# Fitting a helical minibinder to a basic surface on a DUF1643 protein

The site on this DUF1643 domain-containing protein poses a mixed chemical problem. Arginines and lysines call for polar partners, while the tyrosine, leucine and proline side chains among them offer nonpolar surface. A binder has to cover those greasy patches without burying charges that it cannot pair.

Target sequence: MSAVISPCEKYRYLLRRGGNDPLPFVMLNPSTADANTDDPTIRRCLGFAKREGRNGIVVANLYGFRTAYPAQLKSAAAEGFDVVGENNDYYLAMLSQMYPAVVCAWGAGLDDRMRQVRIEKLKRLMTPHCNLLCFGTTREGHPRHPLYLKGDAPLVEFKP

The 63-residue starting binder: QDMSLDEALDLMASEFVQKYDAEKMDEADIKKKLLAILEQYDPDASEEYVDTLLKMVKKKLKR

Folding the sequences together gives this model.
Amino acid sequence: MSAVISPCEKYRYLLRRGGNDPLPFVMLNPSTADANTDDPTIRRCLGFAKREGRNGIVVANLYGFRTAYPAQLKSAAAEGFDVVGENNDYYLAMLSQMYPAVVCAWGAGLDDRMRQVRIEKLKRLMTPHCNLLCFGTTREGHPRHPLYLKGDAPLVEFKP
Amino acid sequence: QDMSLDEALDLMASEFVQKYDAEKMDEADIKKKLLAILEQYDPDASEEYVDTLLKMVKKKLKR
């Protein structure tokens, strides 16, 4: 298990759990409680990875900035903080070149404009190299967050 | 290790009781707060699971 955390500790660009055949995810942003604690979202992702025949997960994010919940991300951006992080796009691009498909699962927890800016960047960075998947979408088209998702939610193509 | 949906809901109910002083909230206030938390992740999940979560919270409060 490992993580790529910025020297200032405000950003996490990558998280690895489990073995060397992981299911890759793109989430909204990292939790501040991910050091030595059981993060329920990561534990749900491990369950979905096992269902898909994988032995681990690797997680990148739309935003590298660590928060407890999505509302803090919006507040930080509104105050002028860099919520993406200097190296975040590098790790998104790297993920797309290492894996033929990546699961998008960032949910509905941010305003549409902020999310759309990052989705457009993600598309340019990743879709030349890999396919995008999700566990279904919300009524508004957001790729569902895994935390409270039924374990039998099918993995399908995601068209952002 | 991994976590099932039922385990994730149970954990949320436990954390809710600890963080929000739920012993002093009535049922309507608890439900409103659970909805607000769930909607941050998935509005469809909030409609589906809020009543299940409410039951779990009430059980932990012994109501």

Every structure here is a model, and each gain, loss or lack of change is a computed estimate, not a measurement. Each mutant is made from and compared with the template, meaning the best design so far.

In the starting model, the binder's N-terminus lies along the target helix carrying R43 and R44. Binder L5, A8, L9, M12, L38 and Y41 gather around target Y148, while acidic residues pair with target R139, R144 and K150.

## Helix 1, the N-terminus and the outer surface

A8M with L11I is predicted to destabilize the complex severely. In the template's first helix, A8 touches target Y148 and L11 rests on target P40, but the mutant cannot be placed reliably. Methionine may overfill the alanine's space, or branched isoleucine may suit the helix poorly; the pair cannot separate these possibilities.

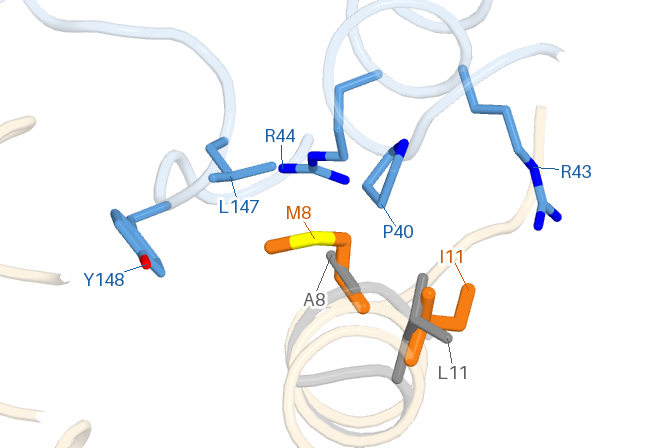
A8M and L11I near target P40, R43, R44, L147 and Y148, with old side chains in gray, new ones in orange and target residues in blue. In every panel, a dashed line is a polar contact in that particular model; the description keeps to bonds found in a majority of the models.

M56K leaves predicted affinity about where it was. Neither side chain at this helix 3 position keeps contact with the target. Elsewhere, binder L5 leaves target L149 and binder E47 loses its salt bridge to target R139, apparently at little cost. The template keeps M56.

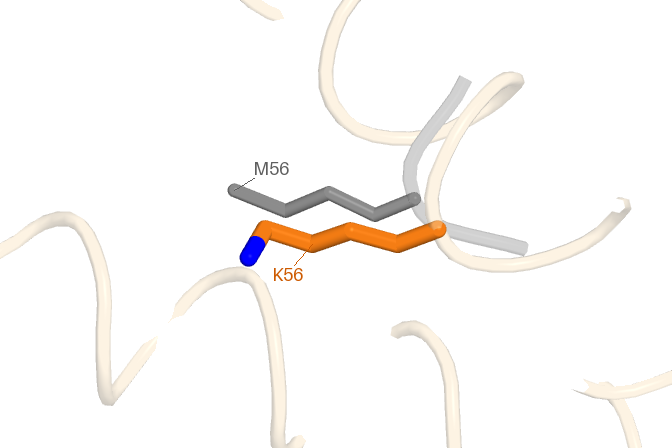
M56K, with no target residue close enough to draw.

D2L is also predicted to be neutral, and is not adopted. Like aspartate, leucine lies against target L46 and G47 and hydrogen bonds through its backbone to target R43, although binder M3 loses its backbone-to-backbone bond with that arginine. The charge at position 2 seems dispensable, as fits a bond made by the main chain.

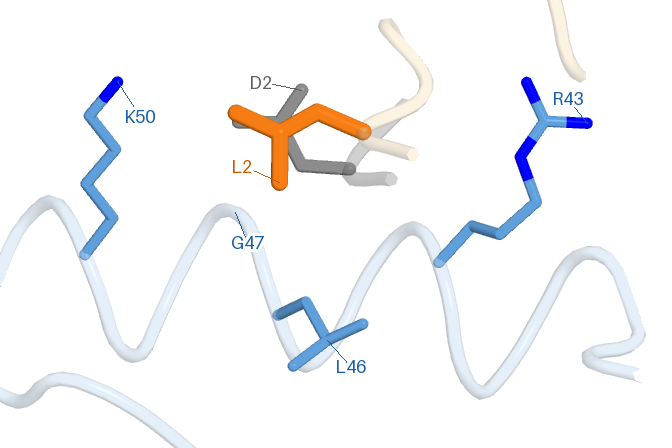
D2L beside target R43, L46, G47 and K50.

With M12R, predicted affinity increases. Methionine in helix 1 only packs against target Y148, whereas arginine hydrogen bonds to it. A long side chain ending in hydrogen-bond donors plausibly suits tyrosine, which offers polar atoms as well as a ring. R12 enters the template.

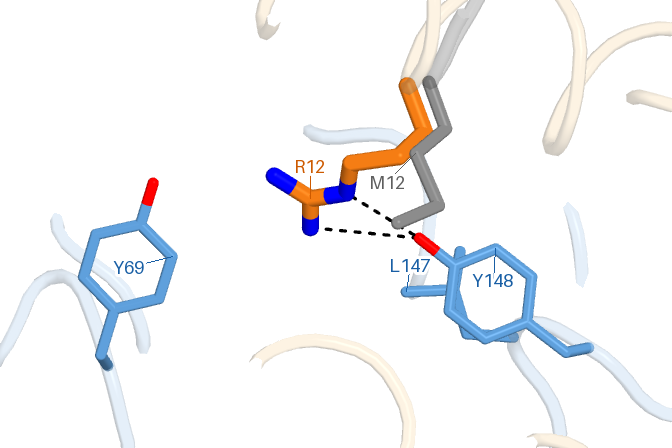
M12R with target Y69, L147 and Y148.

## Helix 2 and the contacts around target Y148

Combining A22I and Q40E lowers predicted affinity sharply. Loop position 22 stays clear of the target either way. In this template, Q40 in helix 2 touches target P70 and hydrogen bonds to the backbones of target A71 and G109; glutamate keeps only the P70 contact. Binder A8 also leaves target Y148. The lost bonds may matter, but so may an effect of I22 on the binder's fold.

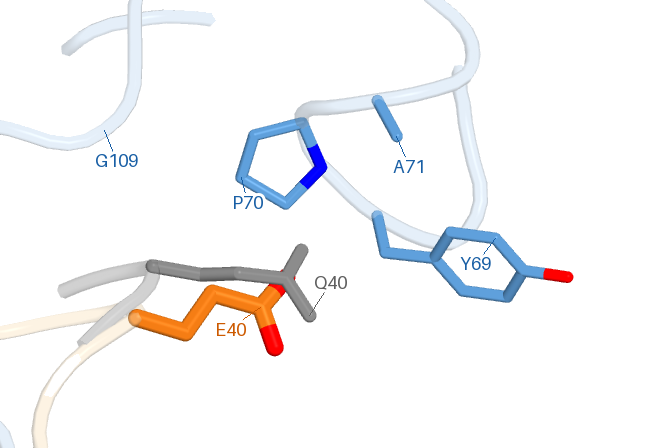
Q40E near target Y69, P70, A71 and G109.

The L5D and L11W mutant is predicted to be far less stable as a complex, and it has no dependable binding orientation. L5 normally lies across target Y148, L149 and K150, so aspartate would put a charge where a leucine packs. Tryptophan adds considerable bulk over target P40. Either could be responsible.

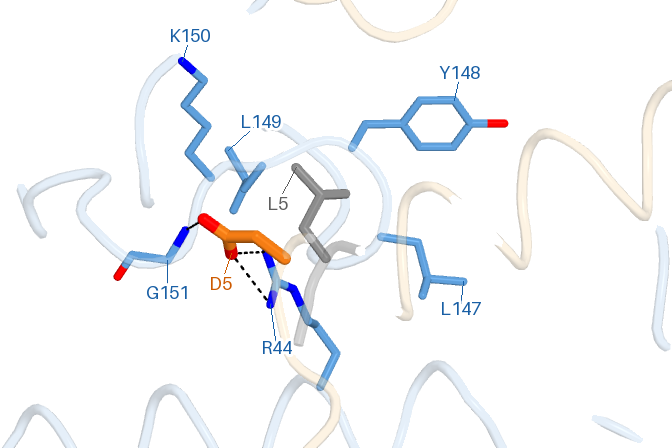
L5D near target R44, L147, Y148, L149 and K150.

E27D makes no appreciable difference to predicted affinity. It shortens an acidic side chain in a part of helix 2 that makes no lasting target contact before or after. E27 stays.

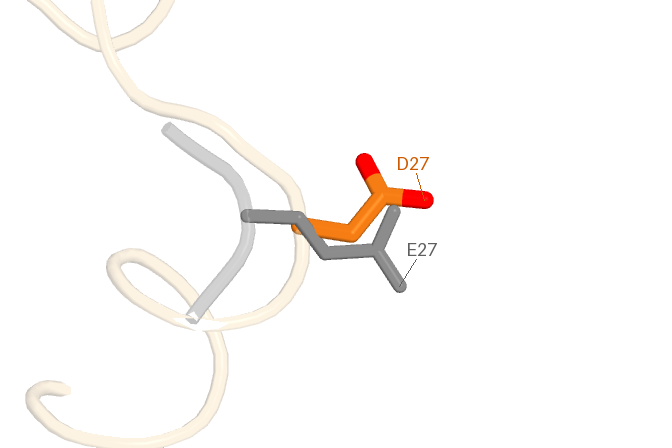
E27D, with no target residue within drawing range.

L9I, on its own, is predicted to destabilize the complex strongly. Leucine packs against target Y148, and with its isomer the model no longer settles on a reliable arrangement. Since size and hydrophobicity hardly change, shape is the likely cause: isoleucine branches next to the backbone, which alters packing and is less favorable in a helix.

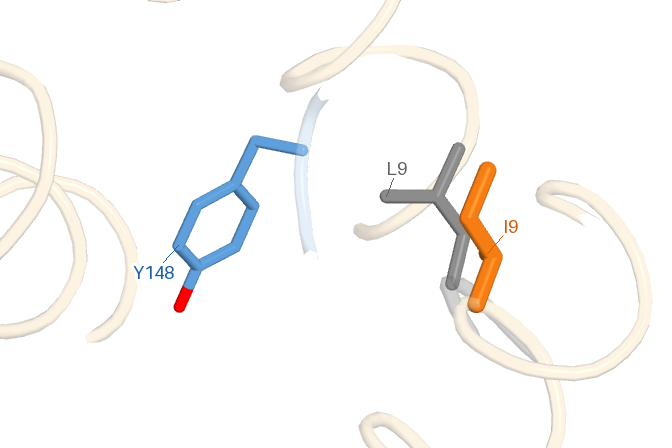
L9I next to target Y148.

For D2H plus L5K, predicted affinity falls steeply. The placement becomes too uncertain to tell what happens to the contacts of D2 with target R43, L46 and G47, or of L5 with target Y148 through K150. Because position 2 accepted leucine, suspicion leans toward lysine, which brings a positive charge close to target K50's fellow basic residue, K150. Neither mutation is tested alone, however.

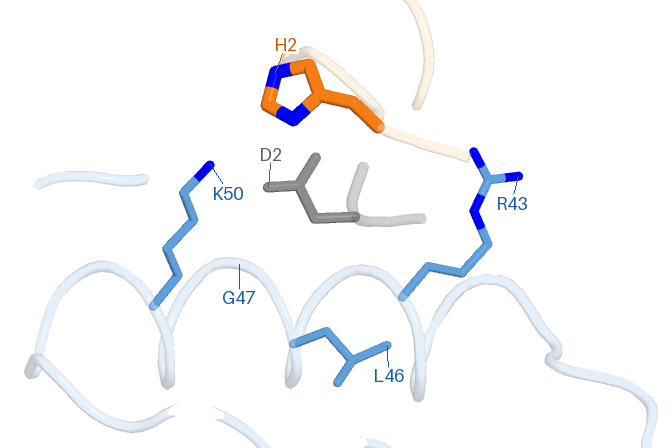
D2H, with the mutant laid onto the template's pose, beside target R43, L46, G47 and K50.

D2E together with L38F also causes a large drop in predicted affinity. E2 keeps the backbone bond to target R43, loses target L46 and gains a salt bridge to target K50. F38 in helix 2 contacts target Y148 as leucine did. Binder D44 picks up target T138, while A8 loses Y148. The larger ring might disturb packing around the tyrosine, but these contacts do not clearly explain the drop.

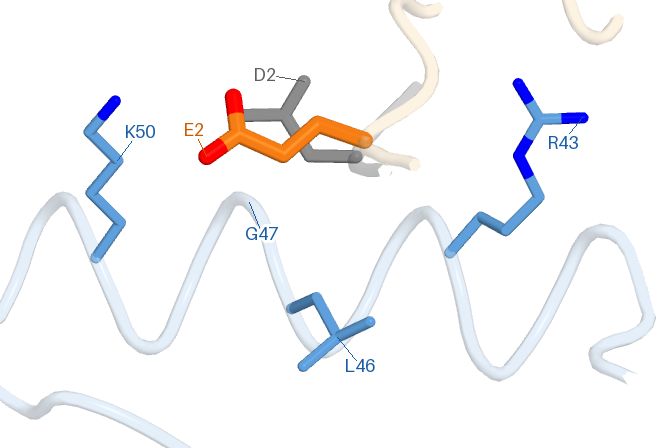
D2E with target R43, L46, G47 and K50.

## The P40 patch and the sides of the Y148 cluster

L11H paired with Y49S is predicted to stabilize the complex. Histidine keeps leucine's contact with target P40, and a flat ring is a reasonable partner for proline. Y49 in helix 3 only grazes target Y148 and K150 in this template, and serine makes no lasting contact. Binder A8 now reaches target R44 and D44 reaches target T138, suggesting a small adjustment in seating. The gain belongs to the pair, and both mutations join the template.

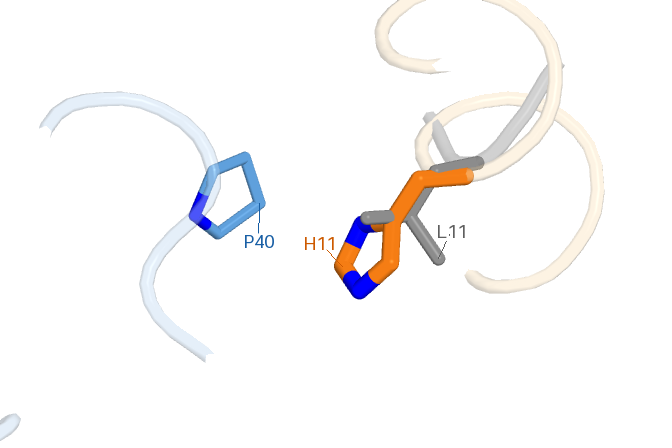
L11H against target P40.

Introducing A8Y and L38Y greatly decreases predicted affinity. A8 sits against target R44 and Y148, and L38 also touches Y148; with tyrosines at both positions, no trustworthy docking emerges. Crowding is a plausible reason, consistent with the earlier mutants that enlarged either residue, though those too carried a second mutation.

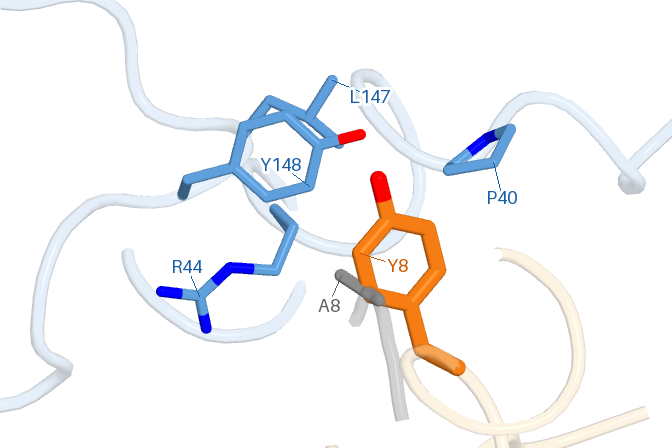
A8Y, with the mutant superimposed on the template's pose, near target P40, R44, L147 and Y148.

## The end of helix 2 and the acidic loop

Predicted affinity rises with Q40D and A45V. By now Q40 only brushes target Y69, P70 and G109, and aspartate retains just a faint contact with G109. Loop position 45 has no persistent target contact as either alanine or valine. The contacts therefore do not explain the gain, which might come from the shape of the loop. Both mutations are carried forward, and the result argues against blaming negative charge alone for the earlier Q40E mutant.

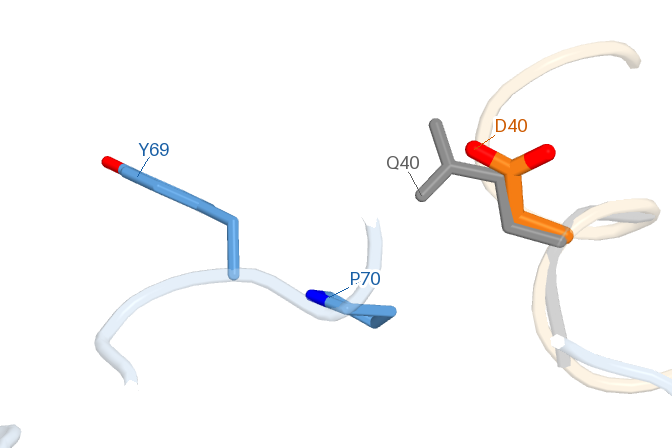
Q40D near target Y69 and P70.

D2M with Y41Q is predicted to destabilize the complex markedly. M2 touches target L46, G47 and K50 but lacks the backbone bond to target R43. Q41 still meets target H145, L147 and Y148, even adding a hydrogen bond to H145, yet binder A8 and R12 both stop packing on Y148. The broad ring of Y41 may organize this cluster in a way glutamine cannot, although the change at position 2 could contribute.

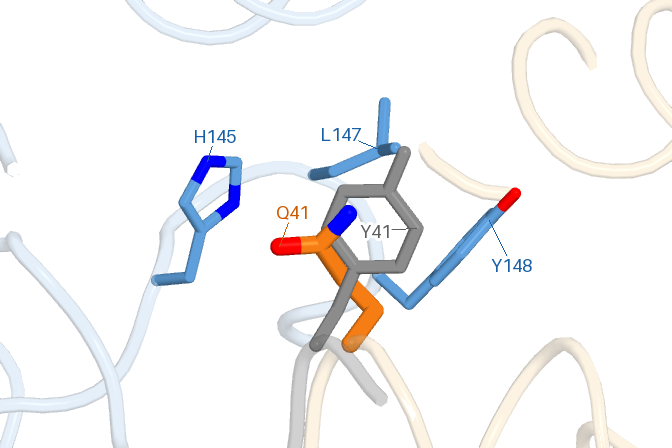
Y41Q among target H145, L147 and Y148.

The single mutation S46A brings a large decrease in predicted affinity. Serine makes only glancing contact with target K150, and alanine has no stable contact, but the surrounding loop changes partners. Binder P43 and D44 lose target T138, and D44 loses its hydrogen bond to the backbone of target R139. New contacts, from the Y41 backbone to target A108 and from V45 to target Y148, evidently do not compensate. Serine often caps the start of a helix, so its hydroxyl may hold the junction between the loop and helix 3 in shape.

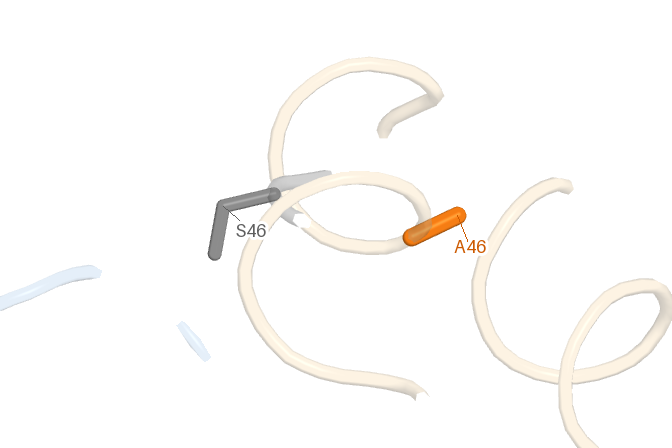
S46A, with the old binder laid onto the new pose and no target residue near enough to show.

## Helices 1 and 2 at target Y148

The mutant carrying L9R and L38I is predicted to bind much more weakly. Both leucines pack against target Y148 in the template, and without them the binder's position is uncertain. Given the sensitivity already seen with L9I, a long, charged arginine at position 9 is a likely cause, though this pair alone cannot establish that.

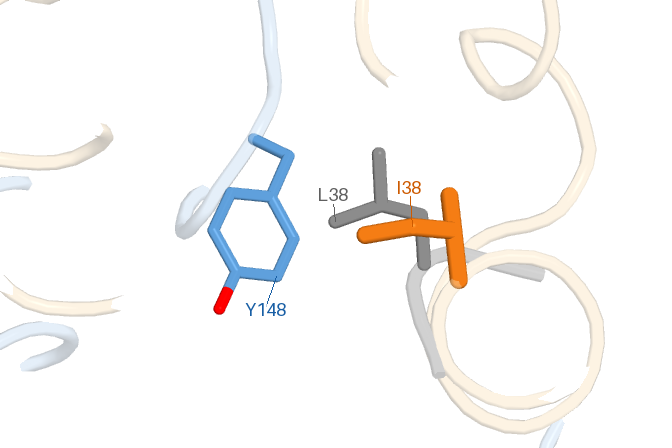
L38I, with the mutant overlaid on the template's pose, next to target Y148.

When L38I is combined with D29E, predicted affinity is essentially unchanged. Position 29 in helix 2 stays away from the target, and I38 preserves the packing against target Y148. Binder D40, Y41 and D44 gain backbone hydrogen bonds to target G109, A108 and R144, respectively, while A8 loses Y148. Isoleucine thus appears tolerable at position 38, which points to L9R as the main problem in the preceding mutant. Neither mutation is kept.

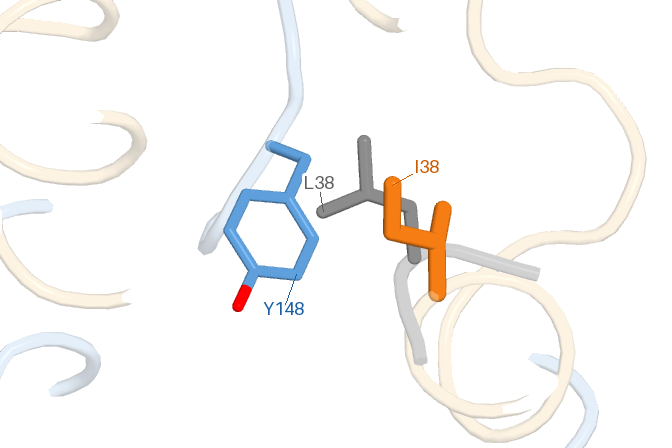
L38I beside target Y148.

## What this target wants from a binder

The best design carries L11H, M12R, Q40D, A45V and Y49S. Its predicted affinity is far higher than that of the starting binder, and its interface is modelled with confidence.

Final sequence: QDMSLDEALDHRASEFVQKYDAEKMDEADIKKKLLAILEDYDPDVSEESVDTLLKMVKKKLKR

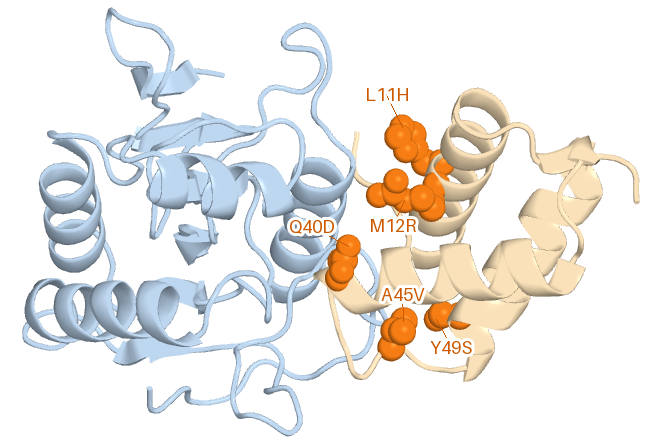
The final complex, with the target in pale blue, the binder in pale orange and side chains that differ from the start as orange spheres.

The predictions favor a closely fitted cluster around target Y148: leucine at binder positions 5 and 9, a small alanine at 8, leucine or isoleucine at 38, and tyrosine at 41. Arginine at 12 adds a hydrogen bond to that tyrosine and is the only individually isolated improvement. The evidence for L9 is also direct, while the other preferences in the cluster rest on double mutants.

On one flank, binder residues 1 to 3 hold target R43 and R44 through backbone bonds and the packing of M3, and H11 covers target P40. On the other, acidic D42 and E48 pair with target R144 and K150, while P43 and D44 sit against target T138, apparently supported by S46. H11 with S49, and D40 with V45, are favored as pairs.

The models argue against charge at positions 5 or 9, branching next to the backbone at 9, extra bulk at 8, aromatic rings at 38, and removing the ring at 41 or the hydroxyl at 46. A new salt bridge or hydrogen bond does not by itself ensure higher predicted affinity, and a residue that hardly meets the target may still be needed to position those that do.